Minibinder variants against a bacterial DUF2007 domain-containing protein

Target, a DUF2007 domain-containing protein: MRELVMTNDLVLISYVEALLADQGIEAVVFDRNISLMEGSIGAFPRRVVVADDHWSRASRVLKDAGLGQWIVENEGL

Starting minibinder, 79 residues: SSERLKKEALREGIRLQRRVADQLPPSLQRRFRRKFVPLAMSFFRAIEAIPGFTEKDARRLLAALERRLEALKEEIRAQ

Co-folded model of the target and the binder:
Amino acid sequence: MRELVMTNDLVLISYVEALLADQGIEAVVFDRNISLMEGSIGAFPRRVVVADDHWSRASRVLKDAGLGQWIVENEGL
Amino acid sequence: SSERLKKEALREGIRLQRRVADQLPPSLQRRFRRKFVPLAMSFFRAIEAIPGFTEKDARRLLAALERRLEALKEEIRAQ
Repeated sequence: MRELVMTNDLVLISYVEALLADQGIEAVVFDRNISLMEGSIGAFPRRVVVADDHWSRASRVLKDAGLGQWIVENEGL
Repeated sequence: SSERLKKEALREGIRLQRRVADQLPPSLQRRFRRKFVPLAMSFFRAIEAIPGFTEKDARRLLAALERRLEALKEEIRAQ
């Protein structure tokens, strides 16, 4: 599983999920709020993740839809 | 249920955008989809803001979205 989008915007998450579903790509939304001890709703960005072998296709779908600015580009390694 | 109707409306909005974009030449479709982003966010936000979402709400919002999509298509064609 590889991270595609990280955001606190639940509307954006819904849009990304709908776009990917329309293209037959399943996405999983992970919530980093394991610790409510930080005490703030929305303090933890949600992460939209996809299977590793779907990531490039999912990334292209988002770029083609004008959402490229929200794609996580963490592959500096 | 209200959540099921919201999900269906979101999916229908994506299908509607695809149908309108497909009426444009391929060279203009990417520009159309990019210009659609703020309309999509507004549409999705309006749906999410309605706690007792009904079929009437869905029809109203989808009709408004369709009008905006047709206007955007004609704007892009005029380029």

The site is mostly helical. Target V11, L12, Y15, A18, L19 and L67 form a largely hydrophobic surface, accompanied by the acidic target residues D9, D22 and D64. The binder meets it with helices 1 and 2. All structures and outcomes here are computed, and none has been measured. Each candidate modifies the running best, initially the starting design, and every substitution is in the binder.

1. V37->M/F44->R changes two helix 2 residues: V37 rests on target G66 and L67, and F44 on target S14, Y15 and A18. The candidate ranks lower than the start and cannot be placed confidently. A charge on a hydrophobic surface may be costly, but the two effects cannot be separated.

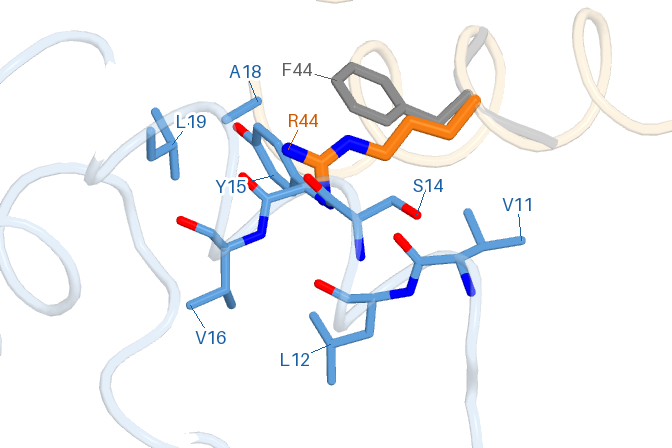
F44->R, laid onto the earlier design's pose near target S14, Y15 and A18, with the old side chain gray, the new one orange and target residues blue. Dashes in these pictures mark polar contacts in a single prediction; some don't hold up in repeat predictions, and the text doesn't count them.

2. R18->N replaces the helix 1 arginine that forms a salt bridge with target D22. The substitution is predicted to diminish binding. No reliable pose emerges, though a short, neutral asparagine presumably cannot replace the charge pair.

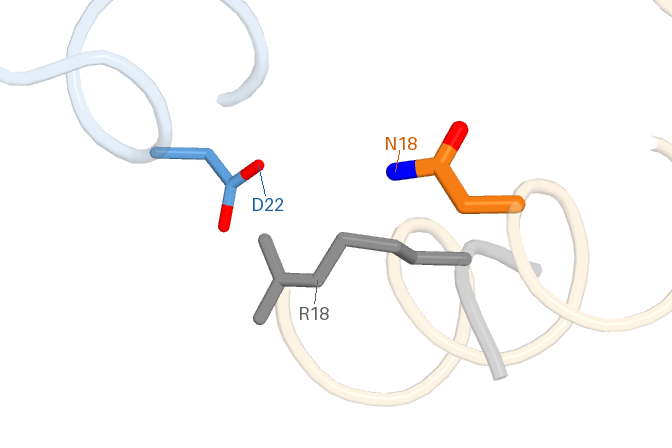
R18->N beside target D22.

3. I14->F enlarges a helix 1 residue nestled among target Y15, A18, L19 and D22. It scores below the start. Its placement is uncertain, and the ring may be too bulky for this space.

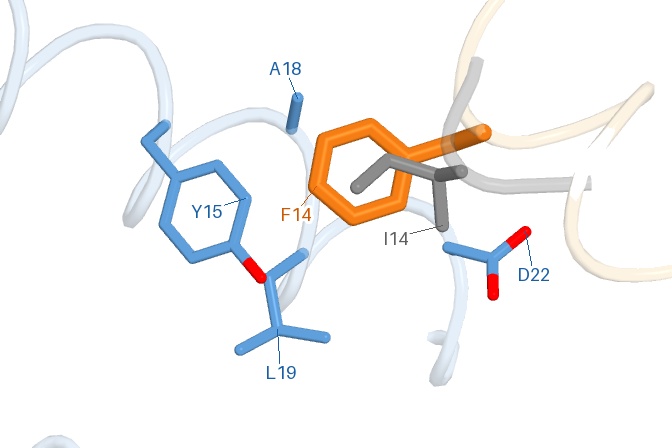
I14->F with target Y15, A18, L19 and D22.

4. V37->T swaps a methyl for a hydroxyl on the side chain touching target G66 and L67. The modelled interaction gets much stronger, and this becomes the running best. T37 lies against target Y15 and L67 and hydrogen-bonds to the backbone of target A65. Elsewhere, binder Q17 gains a hydrogen bond to target Y15, binder R34 gains one to the backbone of target K63, and binder R18 settles against target D22. Threonine probably suits this spot by keeping valine's shape while engaging a polar backbone group.

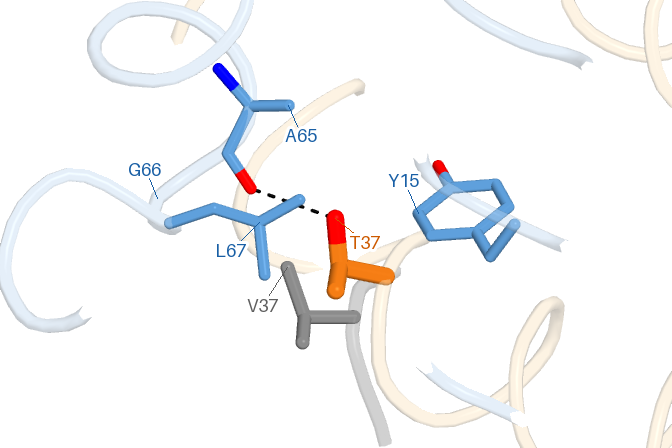
V37->T with target Y15, A65, G66 and L67.

5. E48->T removes a helix 2 charge that only grazes target S14. The ranking is essentially unchanged, so the substitution is not kept. T48 just brushes target V11, and binder T37 loses contact with target Y15. Position 48 seems peripheral.

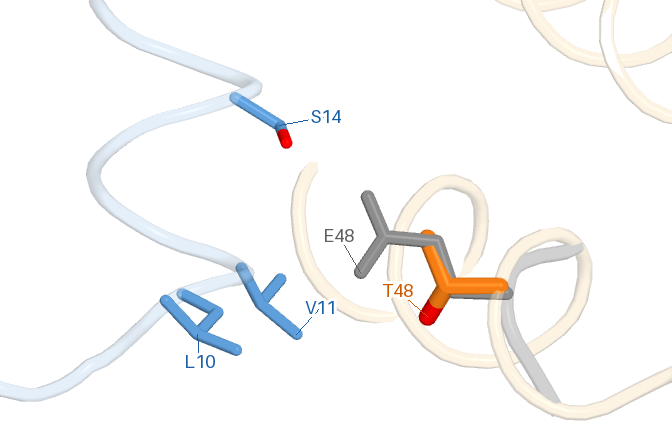
E48->T near target L10, V11 and S14.

6. F44->D puts a short acid in place of the ring covering target S14, Y15 and A18. This candidate is expected to be a much weaker binder. There is no dependable pose to inspect, but losing nonpolar cover and burying a charge are both plausible costs.

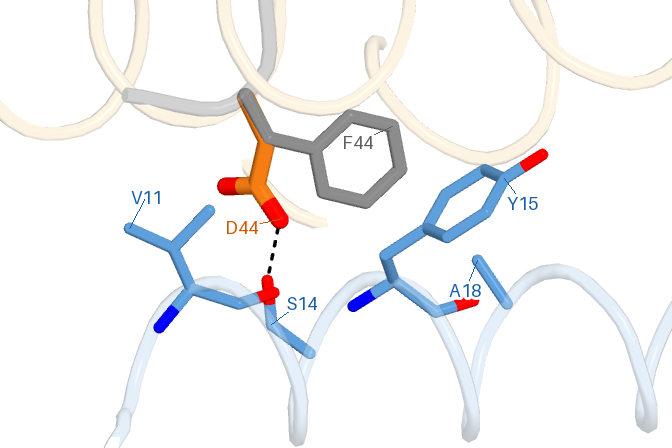
F44->D with target V11, S14, Y15 and A18.

7. Q17->M/F44->Q alters the helix 1 glutamine that hydrogen-bonds to target Y15 and the ring on target S14, Y15 and A18. The pair scores far below the running best, with its pose unresolved. Loss of the hydrogen bond, the aromatic packing or both could be responsible.

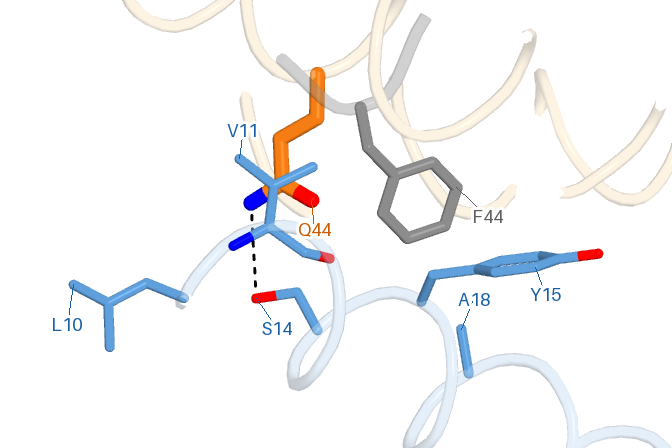
F44->Q near target V11, S14, Y15 and A18.

8. A40->W replaces a small helix 2 residue that sits against target Y15. The modelled interaction gets much weaker. No clear arrangement is predicted; the likely problem is that an indole needs far more room than alanine's methyl.

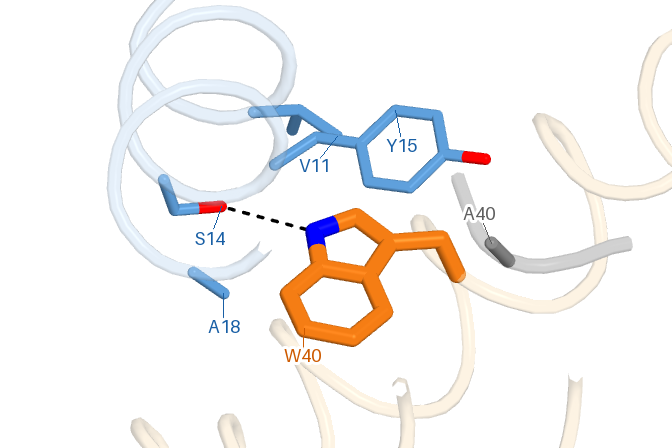
A40->W with target V11, S14, Y15 and A18.

9. F44->M offers a flexible hydrophobic chain where the ring meets target S14, Y15 and A18. It ranks lower. M44 touches target V11 and S14, while binder L10 now reaches target Y15 and A18, and binder F36 reaches target Y15. Binder Q17 loses its hydrogen bond, and binder R18 its packing against target D22. Hydrophobicity alone apparently does not replace the flat ring.

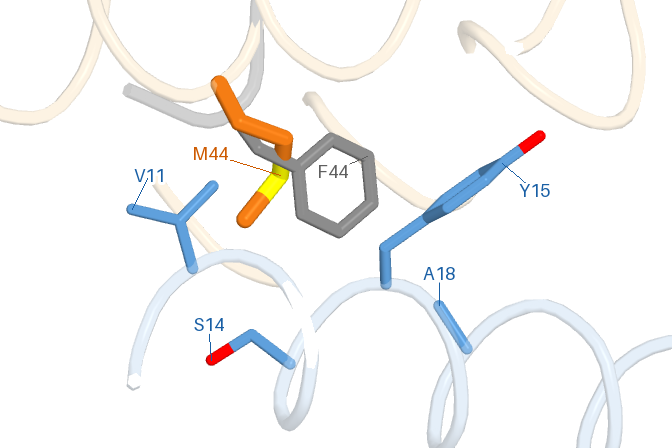
F44->M with target V11, S14, Y15 and A18.

10. L10->Q changes a helix 1 leucine that has no consistent target contact in the running best. It is predicted to boost binding and is carried forward. Q10 makes no consistent contact either, and binder T37 loses its packing against target Y15, so the contacts do not explain the gain.

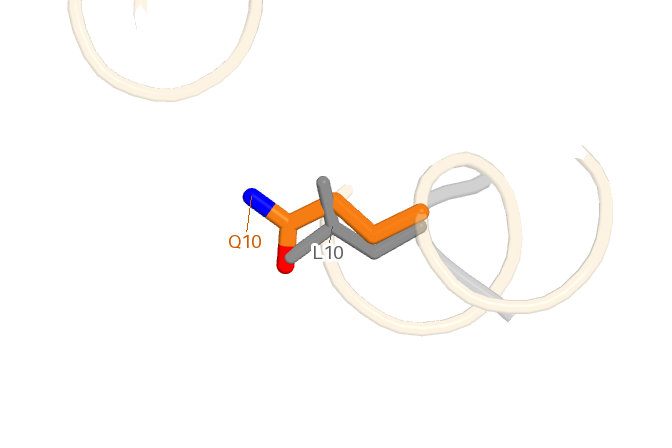
L10->Q, with no target residue close enough to be drawn.

11. F44->W enlarges the ring lying on target S14, Y15 and A18. The candidate ranks far lower. W44 keeps those contacts, adds target V11 and hydrogen-bonds to target S14, while binder R18 loses its packing against target D22. These contacts do not readily explain so large a drop, though the bigger ring may disturb how the helices sit.

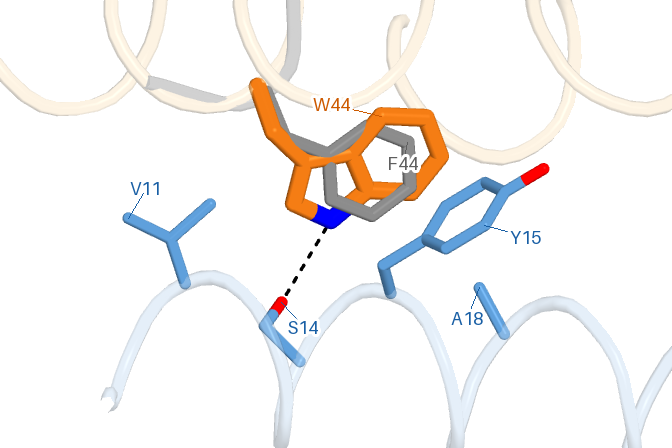
F44->W with target V11, S14, Y15 and A18.

12. T37->S removes a methyl from the residue that touches target L67 and bonds to the backbone of target A65. A weaker binder is expected. S37 keeps the backbone bond and both touches and hydrogen-bonds to target Y15, but it no longer reaches target L67. Binder Q17 loses its bond to target Y15, and binder R18 its packing against target D22. Threonine's methyl seems to matter alongside its hydroxyl.

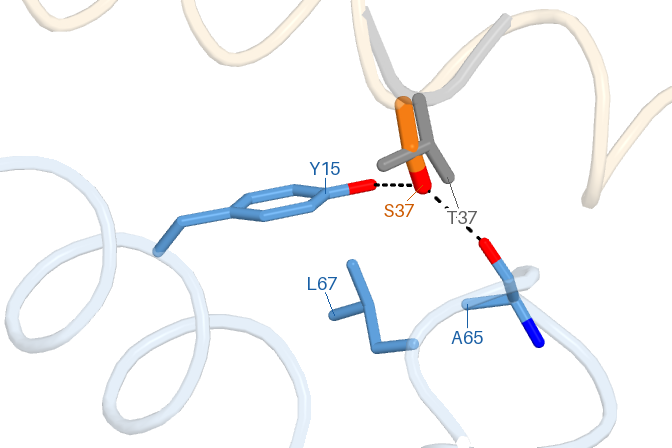
T37->S with target Y15, A65 and L67.

13. R18->E/R33->I reverses the charge paired with target D22 and replaces a helix 2 arginine that skims target D64 and A65. The result scores far below the running best. E18 hydrogen-bonds to target Q23 but brings a negative charge close to target D22. I33 rests on target A65, and binder Q17 loses its hydrogen bond. Repulsion is a likely contributor, although neither substitution is tested alone.

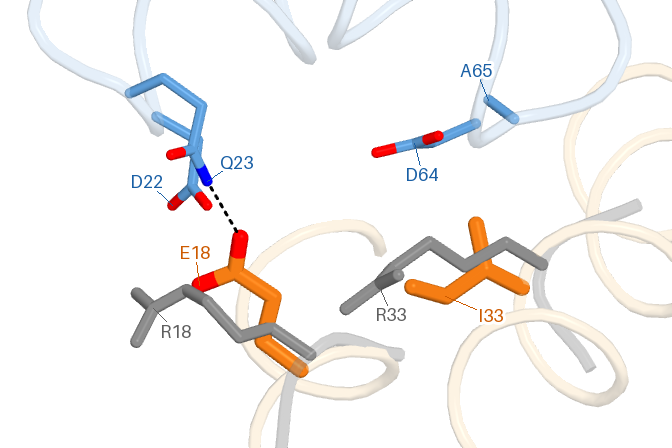
R18->E/R33->I with target D22, Q23, D64 and A65.

14. I14->V/F36->A trims the residue among target Y15, A18, L19 and D22 and removes a helix 2 ring with no lasting target contact. The modelled interaction gets stronger, and both substitutions join the running best. V14 keeps isoleucine's partners, A36 makes no lasting contact, and binder T37 again touches target Y15. The helices may sit more snugly, but neither change can be credited alone.

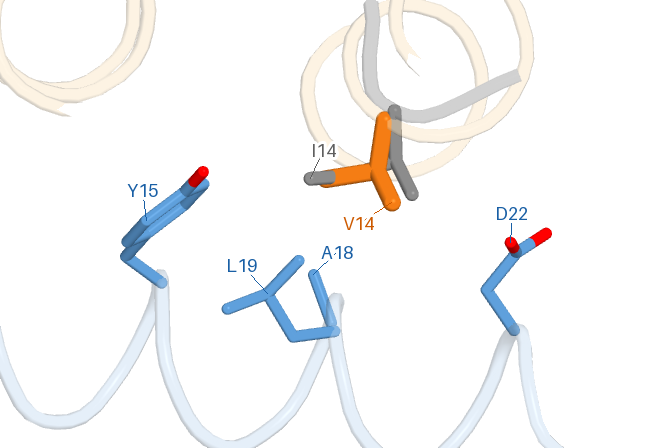
I14->V with target Y15, A18, L19 and D22.

15. K7->E reverses the charge of a helix 1 lysine that hydrogen-bonds to target S14. It scores about level with the running best and is not kept. E7 has no stable target contact, which suggests that this bond contributes little.

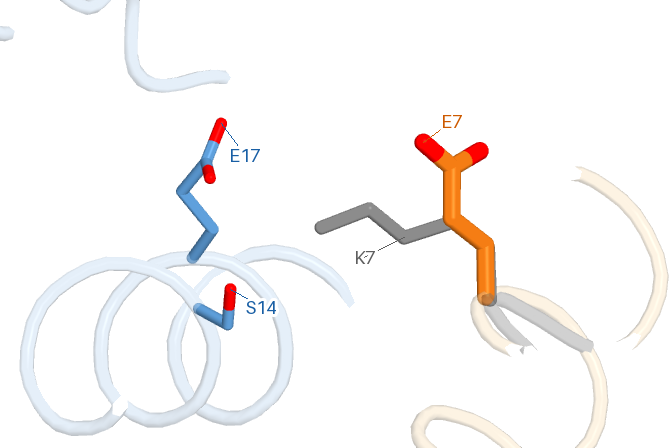
K7->E near target S14 and E17.

16. V14->L/M41->F enlarges both the valine on target Y15, A18, L19 and D22 and the helix 2 methionine on target V11, L12 and Y15. Together they are predicted to diminish binding sharply. L14 loses target D22, F41 trades target V11 for target L67, and binder R45 gains a salt bridge with target D9. Extra bulk at either position may shift the fit.

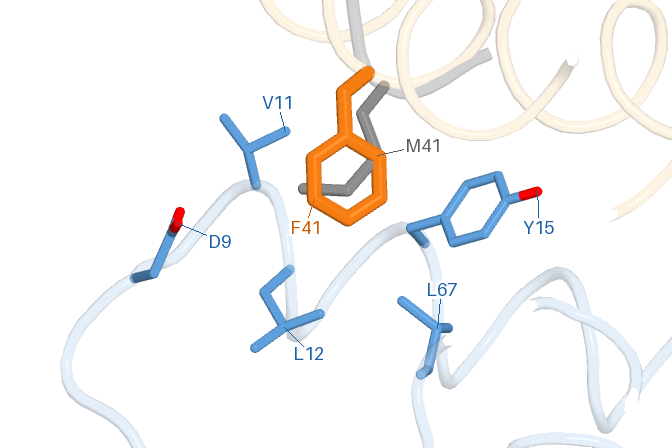
M41->F with target D9, V11, L12, Y15 and L67.

17. Q17->W replaces the glutamine that hydrogen-bonds to target Y15. The candidate ranks lower. W17 lies on target L19 and A65 instead. Binder T37 gains a hydrogen bond to target Y15, and packing against target D64 passes from binder R30 to binder R33. The new contacts apparently do not make up for glutamine's polar fit.

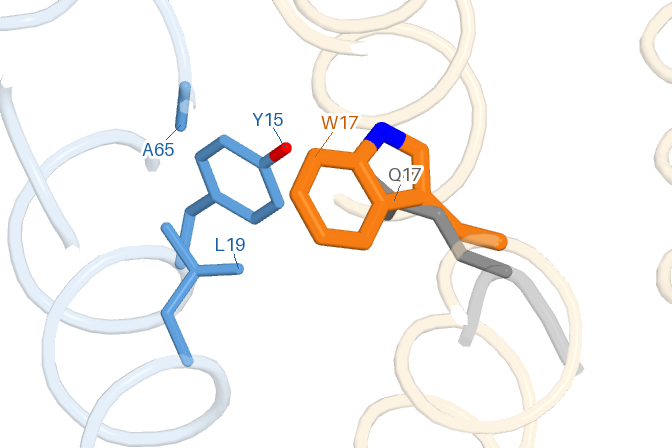
Q17->W with target Y15, L19 and A65.

The overall best is candidate 14, which carries L10->Q/I14->V/F36->A/V37->T. It ranks far higher than the start, and its interface is predicted with confidence.

Final sequence: SSERLKKEAQREGVRLQRRVADQLPPSLQRRFRRKATPLAMSFFRAIEAIPGFTEKDARRLLAALERRLEALKEEIRAQ

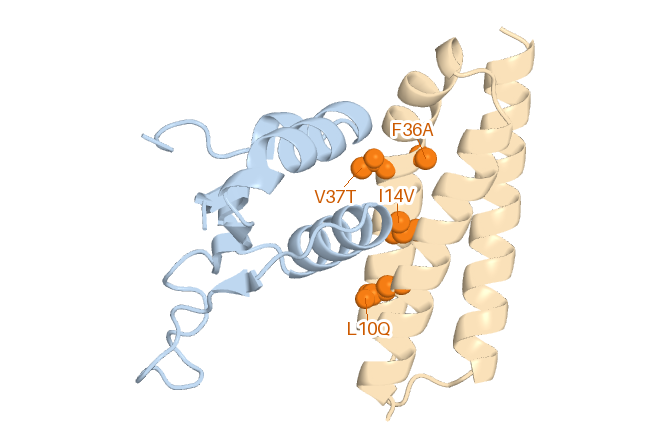
The whole final complex, with the target pale blue, the binder pale orange and the side chains that differ from the start as orange spheres.

The predictions favor a binder that surrounds target Y15 with closely fitted side chains: a compact branched residue at 14, glutamine at 17, alanine at 40, methionine at 41 and phenylalanine at 44. The case for phenylalanine is the clearest, while the support for binder V14 and M41 comes from paired substitutions. At binder position 37 they favor threonine, which both bonds to the backbone of target A65 and touches target L67. Binder R18 supplies a positive charge for target D22, and binder R30, though never varied, does the same for target D64. Away from the contacts, glutamine is favored over leucine at binder position 10, while the changes tried at 7 and 48 make little difference.

The predictions argue against large rings at binder positions 14, 17 and 40, against losing the positive charge at 18, and against a charged, polar, more flexible or larger side chain at 44.